Antibody substitutions at the surface of EutS

The target is the bacterial microcompartment shell protein EutS: MNKERIIQEFVPGKQVTLAHLIAHPGEELAKKIGVPDAGAIGIMTLTPGETAMIAGDLAMKAADVHIGFLDRFSGALVIYGTVGAVEEALLQTVSGLGRLLNFTLCELTKS

The starting binder is an antibody Fv with a heavy and a light chain: VH: QVQLKQSGPGLVQPSQSLSITCTVSGFSLTNYDVHWVRQSPGKGLEWLGVIWSNGDTDYNTPFTSRLSINKDNSKSQVFFKMNSLQSNDTAIYYCARTLQFWLDYLDYWGQGTLVTVSA VL: DILLTQSPVILSVSPGERVSFSCRASQSVSIFLHWYQQRTNGSPRLLIKYILLPESGIPSRFSGSGSGTDFTLSINSVESEDIADYYCQQTDTLPFTFGAGTKLELK

Structure prediction before any mutation:
């Protein structure tokens, strides 16, 4: 299958548009995402969208987390693990994107 | 520790079938895809196909009629079979893994199986 | 299929020199370009993923750069253990394809 690319030409520069931690997600949300026994879910969105692949790699190297969802076209990344692991992964990934790719960063938010 | 260990024959007669078993440890075949790549003097590194974590397969077009990849998740084994070998199929055959379709680089490789098809 | 053209075929250098390996794709592969090292009698080993990310345990002397169709692997100070063949791979489009490789040897 030939993959098509979506270029997000209307988004200013390289950036992390969302970095969010959901602590102790409800059972319904965890089931819909397919993340059993998750203490937390981490969510990032990035532009350009394919940089979500780099974010996923950085997150897995930074902490003991697993990828729940990753989409190169929309730029979405969902990770899961313990609260501490997810928080560490999100923080290190955002920081790494800034250092490696000069991304405009956003603050980690929590719920 | 992640390992992919390969078995199978080293010398094959023309028109015979090649069978290689890739036994994995340190990860689950339900979470990782396994790819097959061969390396020959004539064509270098050549991607042959993949068995996805869900059991579906994709084969490189030249091999679709003679290549079959199967697995047994409970035994942690992937089975590579290629029929109708000819002398230009002489190569080192590798299995290698990727995390499902999320990450697509091949981070761990088997030791390789040298297959020689007599002329 | 996407053709990856590596040049040169052979690089001969002295220890401590800086060396660069070129990989050019027949069409854009975006960020889906990876580099592998293969020592004599060894399996390929992942070095650099997504153009520029080193795999765990890879020495800092290795780096990658490029975009779209033109990619470079660099070693800023070659050591004797770096003697190997180096391959680029694209994973943008099935079938995955590899370059023909560049051999690094010592003078």
């Amino acid at each position: 299958m030939n993959k098509e690319r979506i270029i997000q030409e209307f988004v200013p520069g390289k950036q992390v548009t969302l970095a969010h931690l959901i602590a102790h997600p409800g059972e319904e949300l965890a089931k819909k995402i397919g993340v059993p026994d998750a203490g937390a879910i981490g969510i990032m969105t990035l532009t350009p969208g394919e940089t979500a692949m780099i974010a996923g790699d950085l997150a897995m190297k930074a902490a003991d987390v697993h990828i729940g969802f990753l989409d190169r076209f929309s730029g979405a990344l969902v990770i899961y693990g313990t609260v501490g692991a997810v928080e560490e992964a999100l923080l290190q990934t955002v920081s790494g994107l800034g250092r490696l790719l000069n991304f405009t960063l956003c603050e980690l938010t929590k719920s | 520790q992640v390992q992919l260990k390969q078995s199978g024959p080293g010398l094959v007669q023309p028109s015979q079938s090649l069978s290689i078993t890739c036994t994995v440890s340190g990860f689950s075949l339900t979470n990782y895809d396994v790819h097959w790549v061969r390396q020959s003097p004539g064509k270098g590194l050549e991607w042959l196909g993949v068995i996805w974590s869900n059991g579906d397969t994709d084969y490189n077009t030249p091999f679709t009629s003679r290549l079959s990849i199967n697995k047994d998740n409970s035994k942690s084994q992937v089975f590579f079979k290629m029929n109708s070998l000819q002398s230009n199929d002489t190569a080192i055959y590798y299995c290698a893994r990727t995390l499902q379709f999320w990450l697509d680089y091949l981070d761990y490789w088997g030791q390789g199986t040298l297959v020689t098809v007599s002329a | 299929d996407i053709l990856l053209t590596q040049s040169p075929v052979i690089l001969s250098v002295s220890p401590g020199e800086r060396v660069s390996f070129s990989c050019r794709a027949s069409q854009s592969v975006s960020i889906f370009l990876h580099w592998y090292q293969q020592r004599t009698n060894g399996s390929p080993r992942l070095l650099i993923k997504y153009i520029l990310l080193p795999e765990s345990g890879i020495p800092s002397r290795f780096s990658g750069s490029g975009s779209g169709t033109d990619f470079t692997l660099s070693i800023n100070s070659v050591e004797s253990e770096d003697i190997a063949d180096y391959y680029c791979q694209q994973t943008d489009t099935l079938p995955f394809t590899f370059g023909a490789g560049t051999k690094l040897e010592l003078k």

The site combines a helical face with a neighbouring strand. On the helix, EutS mixes hydrophobic Met53, Ile54 and Met60 with charged Glu50, Asp57 and Lys61. The strand offers Ile67 and Leu70, followed by Arg72 in a loop, and Leu101 lies on another helix. In the starting design, the heavy chain's CDR-H3 loop covers the strand and reaches Asp57 and Met60, while the light chain lies along the helical face and meets Arg72.

Antibody residues are marked heavy or light and numbered sequentially along each chain. However plausible they seem, the structures and binding effects described here are computed predictions, with no measurements behind them. Each candidate is made from, and compared with, the best design so far, called the working design.

1. Q: Light Leu94, in CDR-L3, has no lasting contact with EutS. What does light L94I do? A: By the model, the candidate is far less likely to bind, and the starting design stays. No reliable pose emerges. Contacts do not explain this, though branching closer to the backbone might disturb the loop.

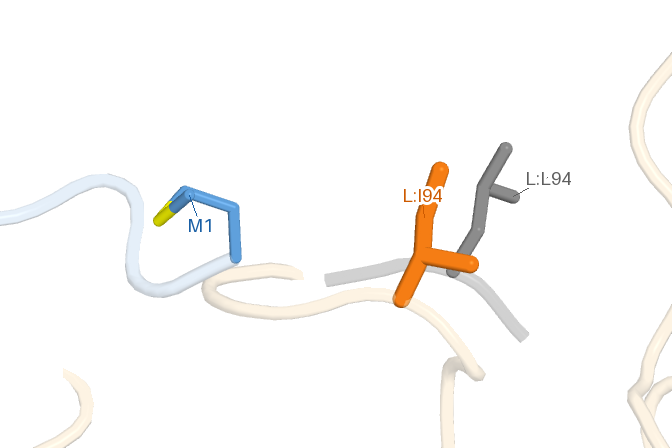
Light L94I is shown with target Met1, with the old side chain gray, the new one orange and the target residue blue. The close-ups each come from a single predicted structure, whose polar contacts are dashed; some don't hold up in repeat predictions, and the text doesn't count them.

2. Q: Light Ser30 hydrogen-bonds to target Glu50, and light Val29 makes no steady contact. Light Leu53 and framework light Lys49 rest on target Asp57, the lysine forming a salt bridge there while sitting near target Lys61. What follows from light V29M+S30T+K49T+L53T? A: Predicted binding becomes far less likely, and the set is dropped. The complex cannot be placed with confidence. Short threonines may fail to reach Asp57, but no substitution can be blamed alone.

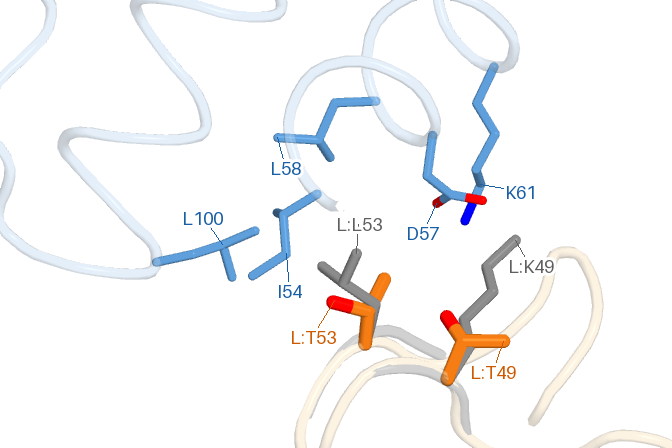
Light L53T and K49T are overlaid on the earlier design's pose, beside target Ile54, Asp57, Leu58 and Lys61.

3. Q: What about light S30D+E55A+S56D+T93L? Light Ser30 bonds to target Glu50, light Glu55 grazes target Lys61, and light Ser56 and Thr93 have no regular partner. A: The model rates this candidate far less likely to bind, so it is set aside. Its pose is uncertain. An aspartate beside Glu50 could bring repulsion, although the other changes may also matter.

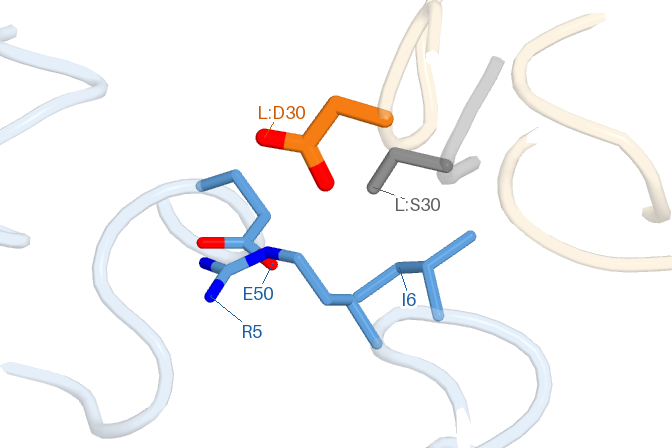
Light S30D appears with target Arg5, Ile6 and Glu50.

4. Q: Light Phe32, in CDR-L1, lies against target Glu50, Met53 and Arg72. What happens when light F32Y adds a hydroxyl? A: Binding is far less likely in the model, and phenylalanine stays. There is no dependable pose to inspect. The hydroxyl may lack room, or be buried without a hydrogen-bond partner.

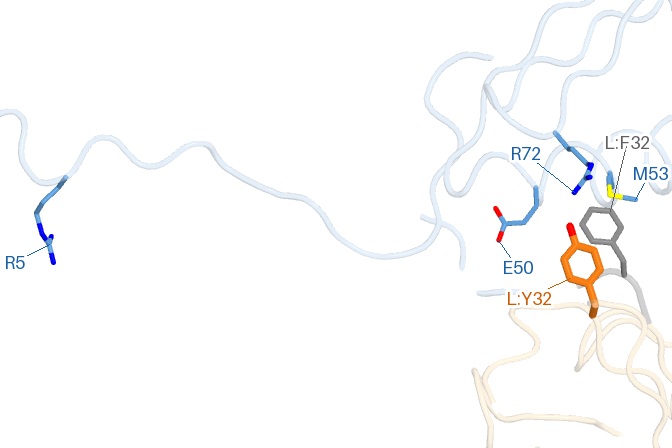
Light F32Y is drawn among target Arg5, Glu50, Met53 and Arg72.

5. Q: Next door, light Ile31 touches target Glu50 and Ile54. How does light I31F fare? A: It is predicted to be far less likely to bind and is not kept. The model settles on no clear arrangement, perhaps because a rigid ring is too bulky this close to the helix.

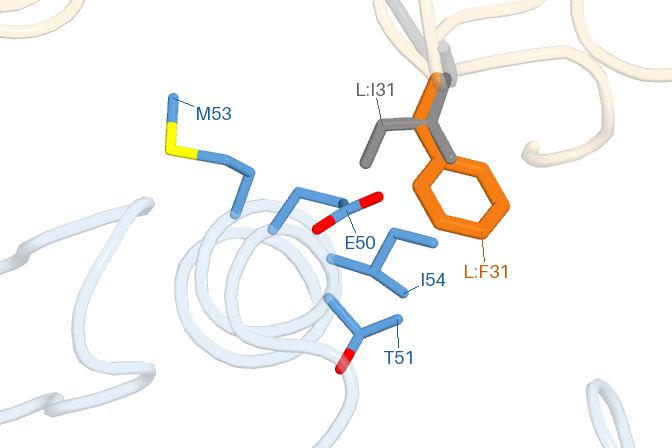
Light I31F is overlaid on the earlier design's pose, near target Glu50, Thr51, Met53 and Ile54.

6. Q: Heavy Phe101 sits in CDR-H3 without steadily touching EutS. What comes of heavy F101R? A: The candidate is more likely to bind, by the model, and becomes the working design. The arginine finds no steady partner either, but heavy Trp102 gains a hydrogen bond to the backbone of target Ile67. The benefit may be indirect, with a water-friendly side chain letting the loop settle differently.

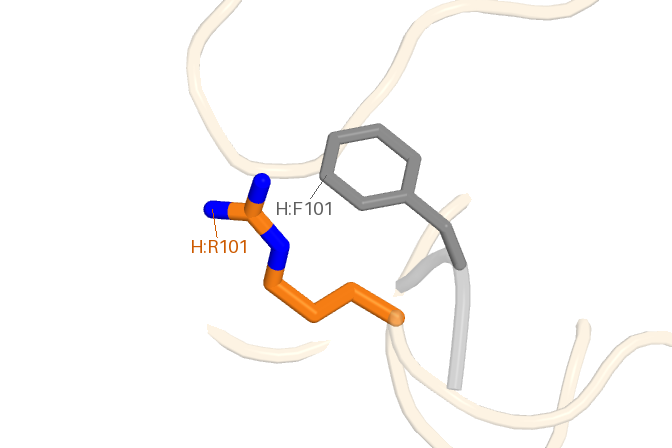
Heavy F101R is shown with no target residue close enough to draw.

7. Q: With heavy Arg101 in place, light Phe32 still meets target Glu50, Met53 and Arg72. What does light F32Y do in this setting? A: Again the model finds binding far less likely, and the substitution is discarded. No trustworthy pose results. The repeat suggests a local difficulty with the hydroxyl that the heavy-chain change does not relieve.

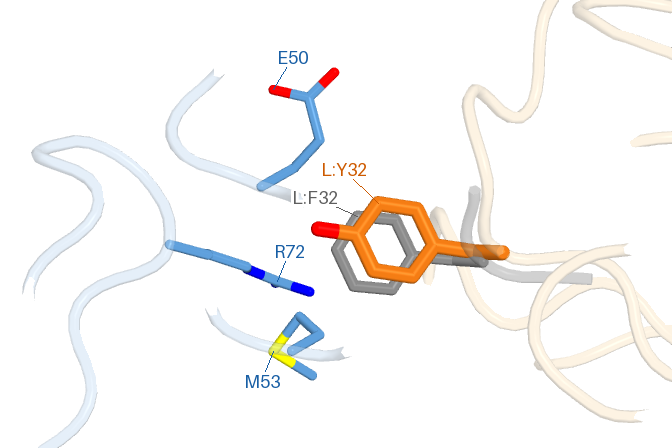
Light F32Y is seen beside target Glu50, Met53 and Arg72.

8. Q: Heavy Leu103, in CDR-H3, leans on target Ile67. What is the effect of heavy L103F? A: Predicted binding becomes more likely, and the substitution is carried forward. The ring keeps Ile67 and adds target Gly56, Asp57, Met60 and Leu70. It probably fills space between helix and strand, where glycine leaves room. That apparently outweighs losing the backbone bond made by heavy Trp102 and the packing of heavy Tyr105 against Asp57.

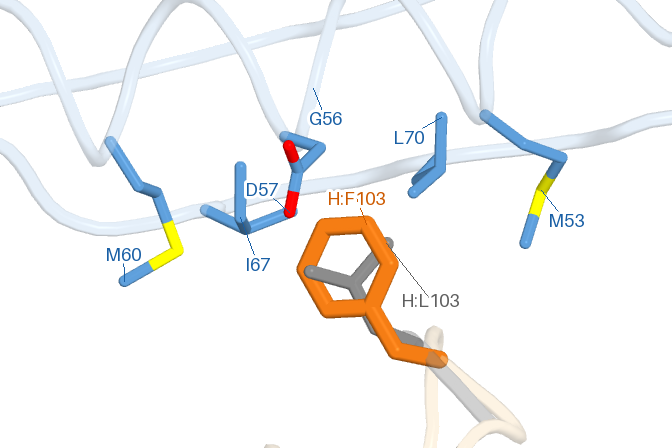
Heavy L103F is shown among target Met53, Gly56, Asp57, Met60, Ile67 and Leu70.

9. Q: Light F32I puts a branched aliphatic side chain where the ring meets target Glu50, Met53 and Arg72. How does it compare? A: It is less likely to bind, by the model, so the ring remains. Light Ile32 only brushes Met53 and Arg72 and loses Glu50. Hydrophobicity seems insufficient without phenylalanine's reach and flat face.

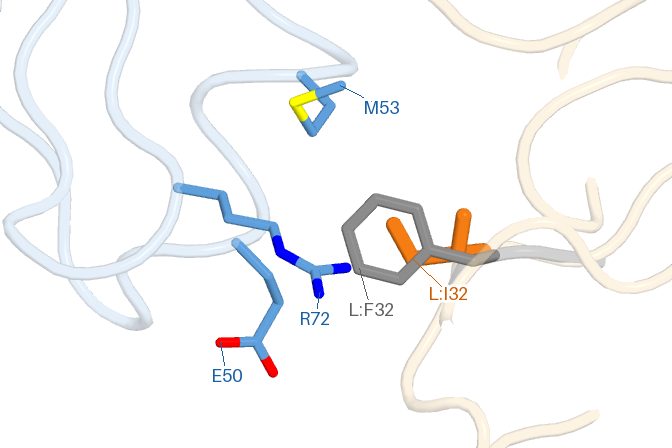
Light F32I appears with target Glu50, Met53 and Arg72.

10. Q: Heavy Tyr105, in CDR-H3, hydrogen-bonds to target Asp57. What does heavy Y105L bring? A: The modelled likelihood of binding falls, and tyrosine is retained. Leucine makes no lasting contact with EutS. Being shorter and without a hydroxyl, it cannot bond to the carboxylate, which probably accounts for the decline.

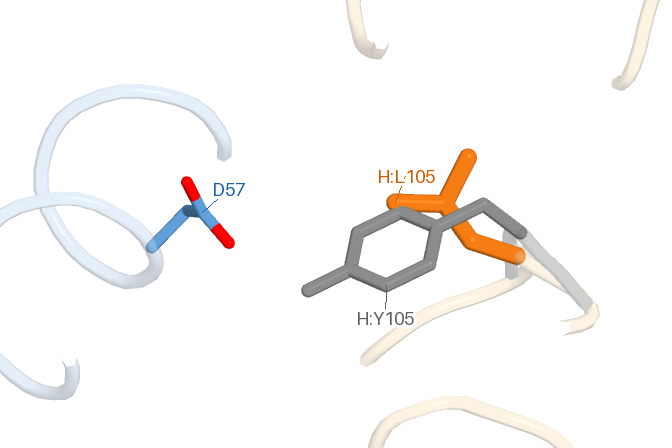
Heavy Y105L is drawn with target Asp57.

11. Q: Heavy Gln100 grazes target Ile67, heavy Arg101 has no steady partner, heavy Trp102 covers target Ile67, Gly68 and Leu70, and heavy Phe103 spans helix and strand. What does heavy Q100F+R101K+W102F+F103I do? A: The model makes it far less likely to bind, and the working design stands. Heavy Phe100 now rests on target Met60 and Ile67, but heavy Phe102 misses Gly68 and heavy Ile103 retains only target Asp57. Light Leu53 also loses its packing on Asp57. Smaller side chains at heavy 102 and 103 are a plausible cause, though neither is isolated.

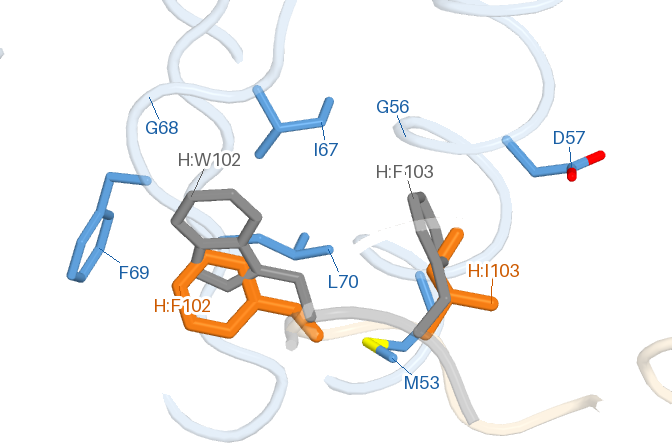
Heavy F103I and W102F are shown with target Met53, Gly56, Asp57 and Ile67 through Leu70.

12. Q: Light Ser30 bonds to target Glu50, light Ile31 and Phe32 together cover target Glu50, Met53, Ile54 and Arg72, and light Leu53 touches target Ile54 and Asp57. How does light S30V+I31R+F32I+L53F fare? A: Binding is predicted to be far less likely, and nothing is kept. The pose is unresolved. Light F32I was already unfavorable alone, and removing a hydrogen bond while placing a charge against hydrophobic residues may add to the cost.

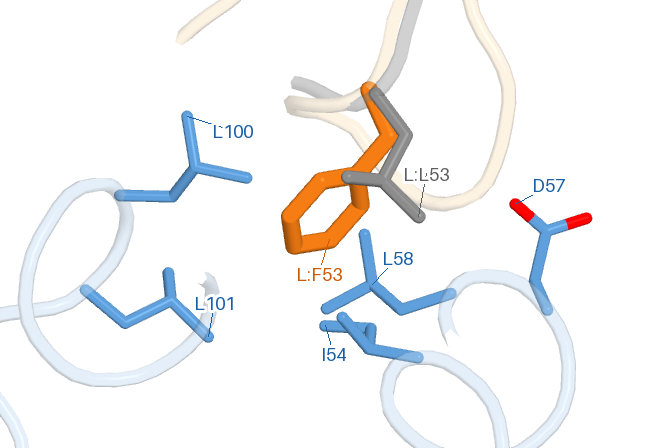
Light L53F is overlaid on the earlier design's pose, among target Ile54, Asp57, Leu58, Leu100 and Leu101.

13. Q: Heavy Asp104 skims target Met53. In CDR-L2, light Leu52 meets target Leu101, light Leu53 meets target Ile54 and Asp57, and light Ser56 has no steady contact. What follows from heavy D104Q + light L52V+L53F+S56L? A: This candidate is far less likely to bind, by the model, and is dropped. It yields no reliable complex. Light L53F, shared with the previous candidate, might crowd the helix, but neither candidate tests it alone.

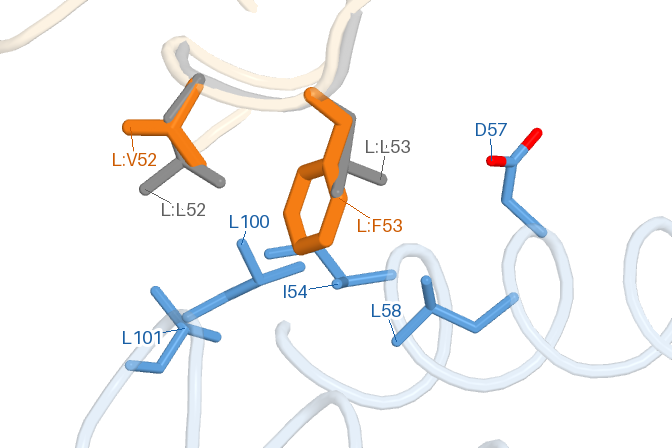
Light L53F and L52V are overlaid on the earlier design's pose, with target Ile54, Asp57, Leu58, Leu100 and Leu101.

14. Q: Heavy Leu99, in CDR-H3, makes only glancing contact with target Met60. What does heavy L99R change? A: The model finds it about as likely to bind as the working design, which stays. The arginine forms a salt bridge with target Asp57 and lies against Met60. The cost of stripping water from the charges and restraining a flexible side chain may cancel those gains.

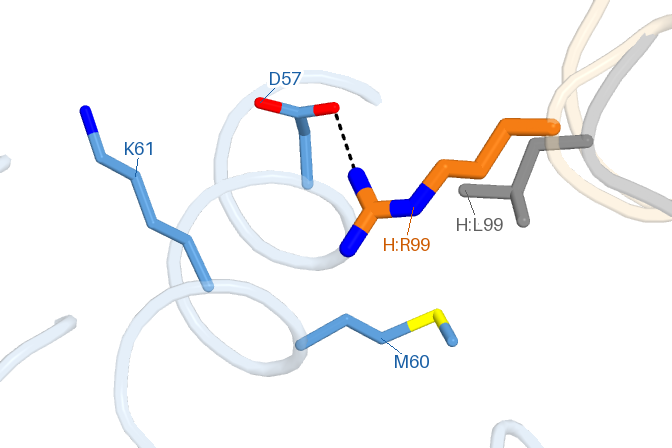
Heavy L99R appears beside target Asp57, Met60 and Lys61.

15. Q: Light Ser30 hydrogen-bonds to target Glu50, light Lys49 forms a salt bridge with target Asp57, light Leu52 touches target Leu101, and the backbone of light Pro54 bonds to target Lys61. What results from light S30Y+K49E+L52F+P54L? A: By the model, binding is more likely, and the whole set joins the working design. Light Tyr30 lies against Glu50, light Phe52 keeps Leu101, and light Leu54 merely grazes Lys61. Light Glu49 forms a salt bridge with Lys61, though it remains against the like-charged Asp57. Heavy Tyr105 regains its packing on Asp57, and light Leu53 reaches target Leu58. The new charge pairing and broader packing may both help, but their shares cannot be separated.

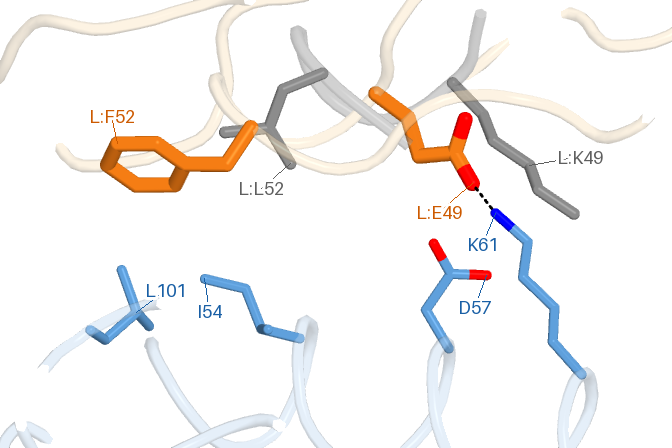
Light K49E and L52F are drawn with target Ile54, Asp57, Lys61 and Leu101.

16. Q: Heavy Phe103 sits among target Gly56, Asp57, Met60, Ile67 and Leu70. How does heavy F103Y compare? A: Predicted binding is less likely, so phenylalanine stays. The tyrosine hydrogen-bonds to the backbone of target Met53 and Asp57 and rests on Met53, Met60 and Leu70, giving up Gly56 and Ile67. Light Phe52 adds target Ile54 and Leu100, and light Leu54 gains a backbone bond to target Lys61, while heavy Tyr105 loses its packing on Asp57. Accommodating the hydroxyl may pull the ring out of a better seat.

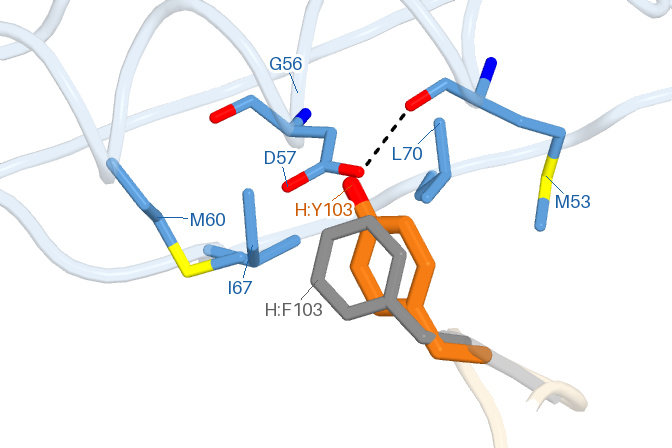
Heavy F103Y is seen among target Met53, Gly56, Asp57, Met60, Ile67 and Leu70.

17. Q: Heavy Phe103 bridges helix and strand, heavy Tyr105 bonds to target Asp57, light Tyr30 rests on target Glu50, and light Asp92 forms a salt bridge with target Arg72. What does heavy F103W+Y105G + light Y30F+D92A do? A: The model judges it far less likely to bind, and it is left behind. No convincing pose is found. Removing the partners of Asp57 and Arg72 could be responsible, as could the bulk of tryptophan.

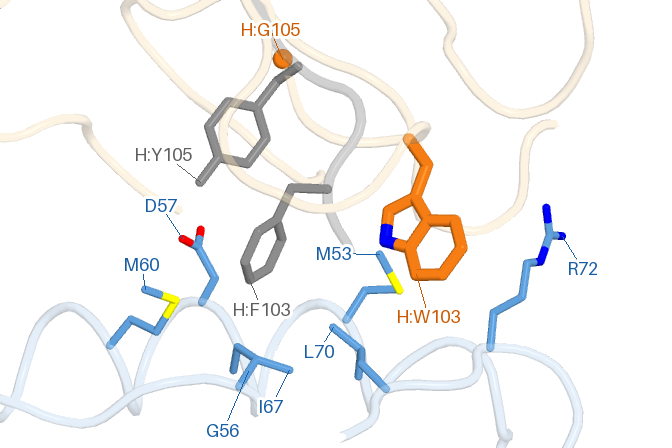
Heavy F103W and Y105G are overlaid on the earlier design's pose, near target Gly56, Asp57, Met60, Ile67, Leu70 and Arg72.

18. Q: Light F32W enlarges the ring facing target Glu50, Met53 and Arg72. What is the result? A: The candidate is less likely to bind, by the model, and is not adopted. Tryptophan keeps the same partners, but light Tyr30 loses its contact with Glu50. The larger ring may displace this neighbour while adding little itself.

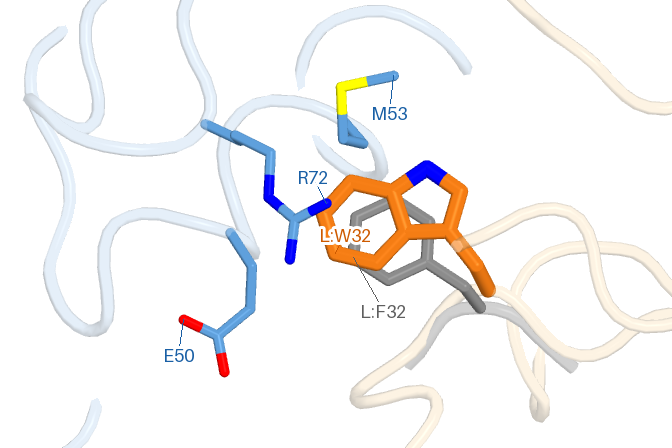
Light F32W is shown beside target Glu50, Met53 and Arg72.

The best design overall carries heavy F101R+L103F and light S30Y+K49E+L52F+P54L. By the model, it is far more likely to bind than the starting design, and its interface is predicted with confidence.

Its sequence is: VH: QVQLKQSGPGLVQPSQSLSITCTVSGFSLTNYDVHWVRQSPGKGLEWLGVIWSNGDTDYNTPFTSRLSINKDNSKSQVFFKMNSLQSNDTAIYYCARTLQRWFDYLDYWGQGTLVTVSA VL: DILLTQSPVILSVSPGERVSFSCRASQSVYIFLHWYQQRTNGSPRLLIEYIFLLESGIPSRFSGSGSGTDFTLSINSVESEDIADYYCQQTDTLPFTFGAGTKLELK

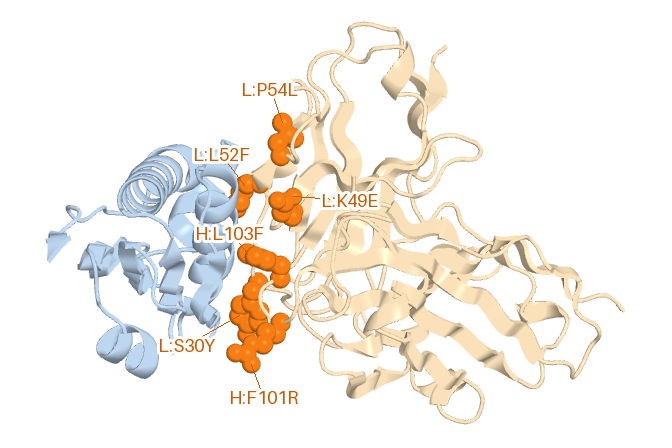
The whole final complex shows EutS in pale blue and the antibody in pale orange, with side chains that differ from the start as orange spheres.

Against EutS, the predictions favor an aromatic CDR-H3. Phenylalanine at heavy 103 spans helix and strand, heavy Trp102 covers target Ile67 through Leu70, and heavy Tyr105 supplies a hydrogen bond to target Asp57. Heavy 101 does better as arginine than as phenylalanine, despite making no steady contact.

On the light chain, they favor closely fitted hydrophobic side chains. Light Phe32 outperforms tyrosine, isoleucine and tryptophan, while light Ile31, Tyr50 and Leu53 cover the helix around target Met53 and Ile54. Acidic residues meet the target's positive charges, with light Asp92 at Arg72 and light Glu49 and Glu55 at Lys61. Light Tyr30 and Phe52 lay rings against target Glu50 and Leu101, though the evidence supports them only as a group with light Glu49 and Leu54.

The predictions argue against adding a hydroxyl to the ring at light 32 or heavy 103, putting phenylalanine at light 31, exchanging heavy Tyr105 for leucine, or assuming that a residue without contacts, such as light Leu94, is free to change. They favor preserving the fit of the rings, since an extra hydrogen bond or salt bridge does not by itself make modelled binding more likely.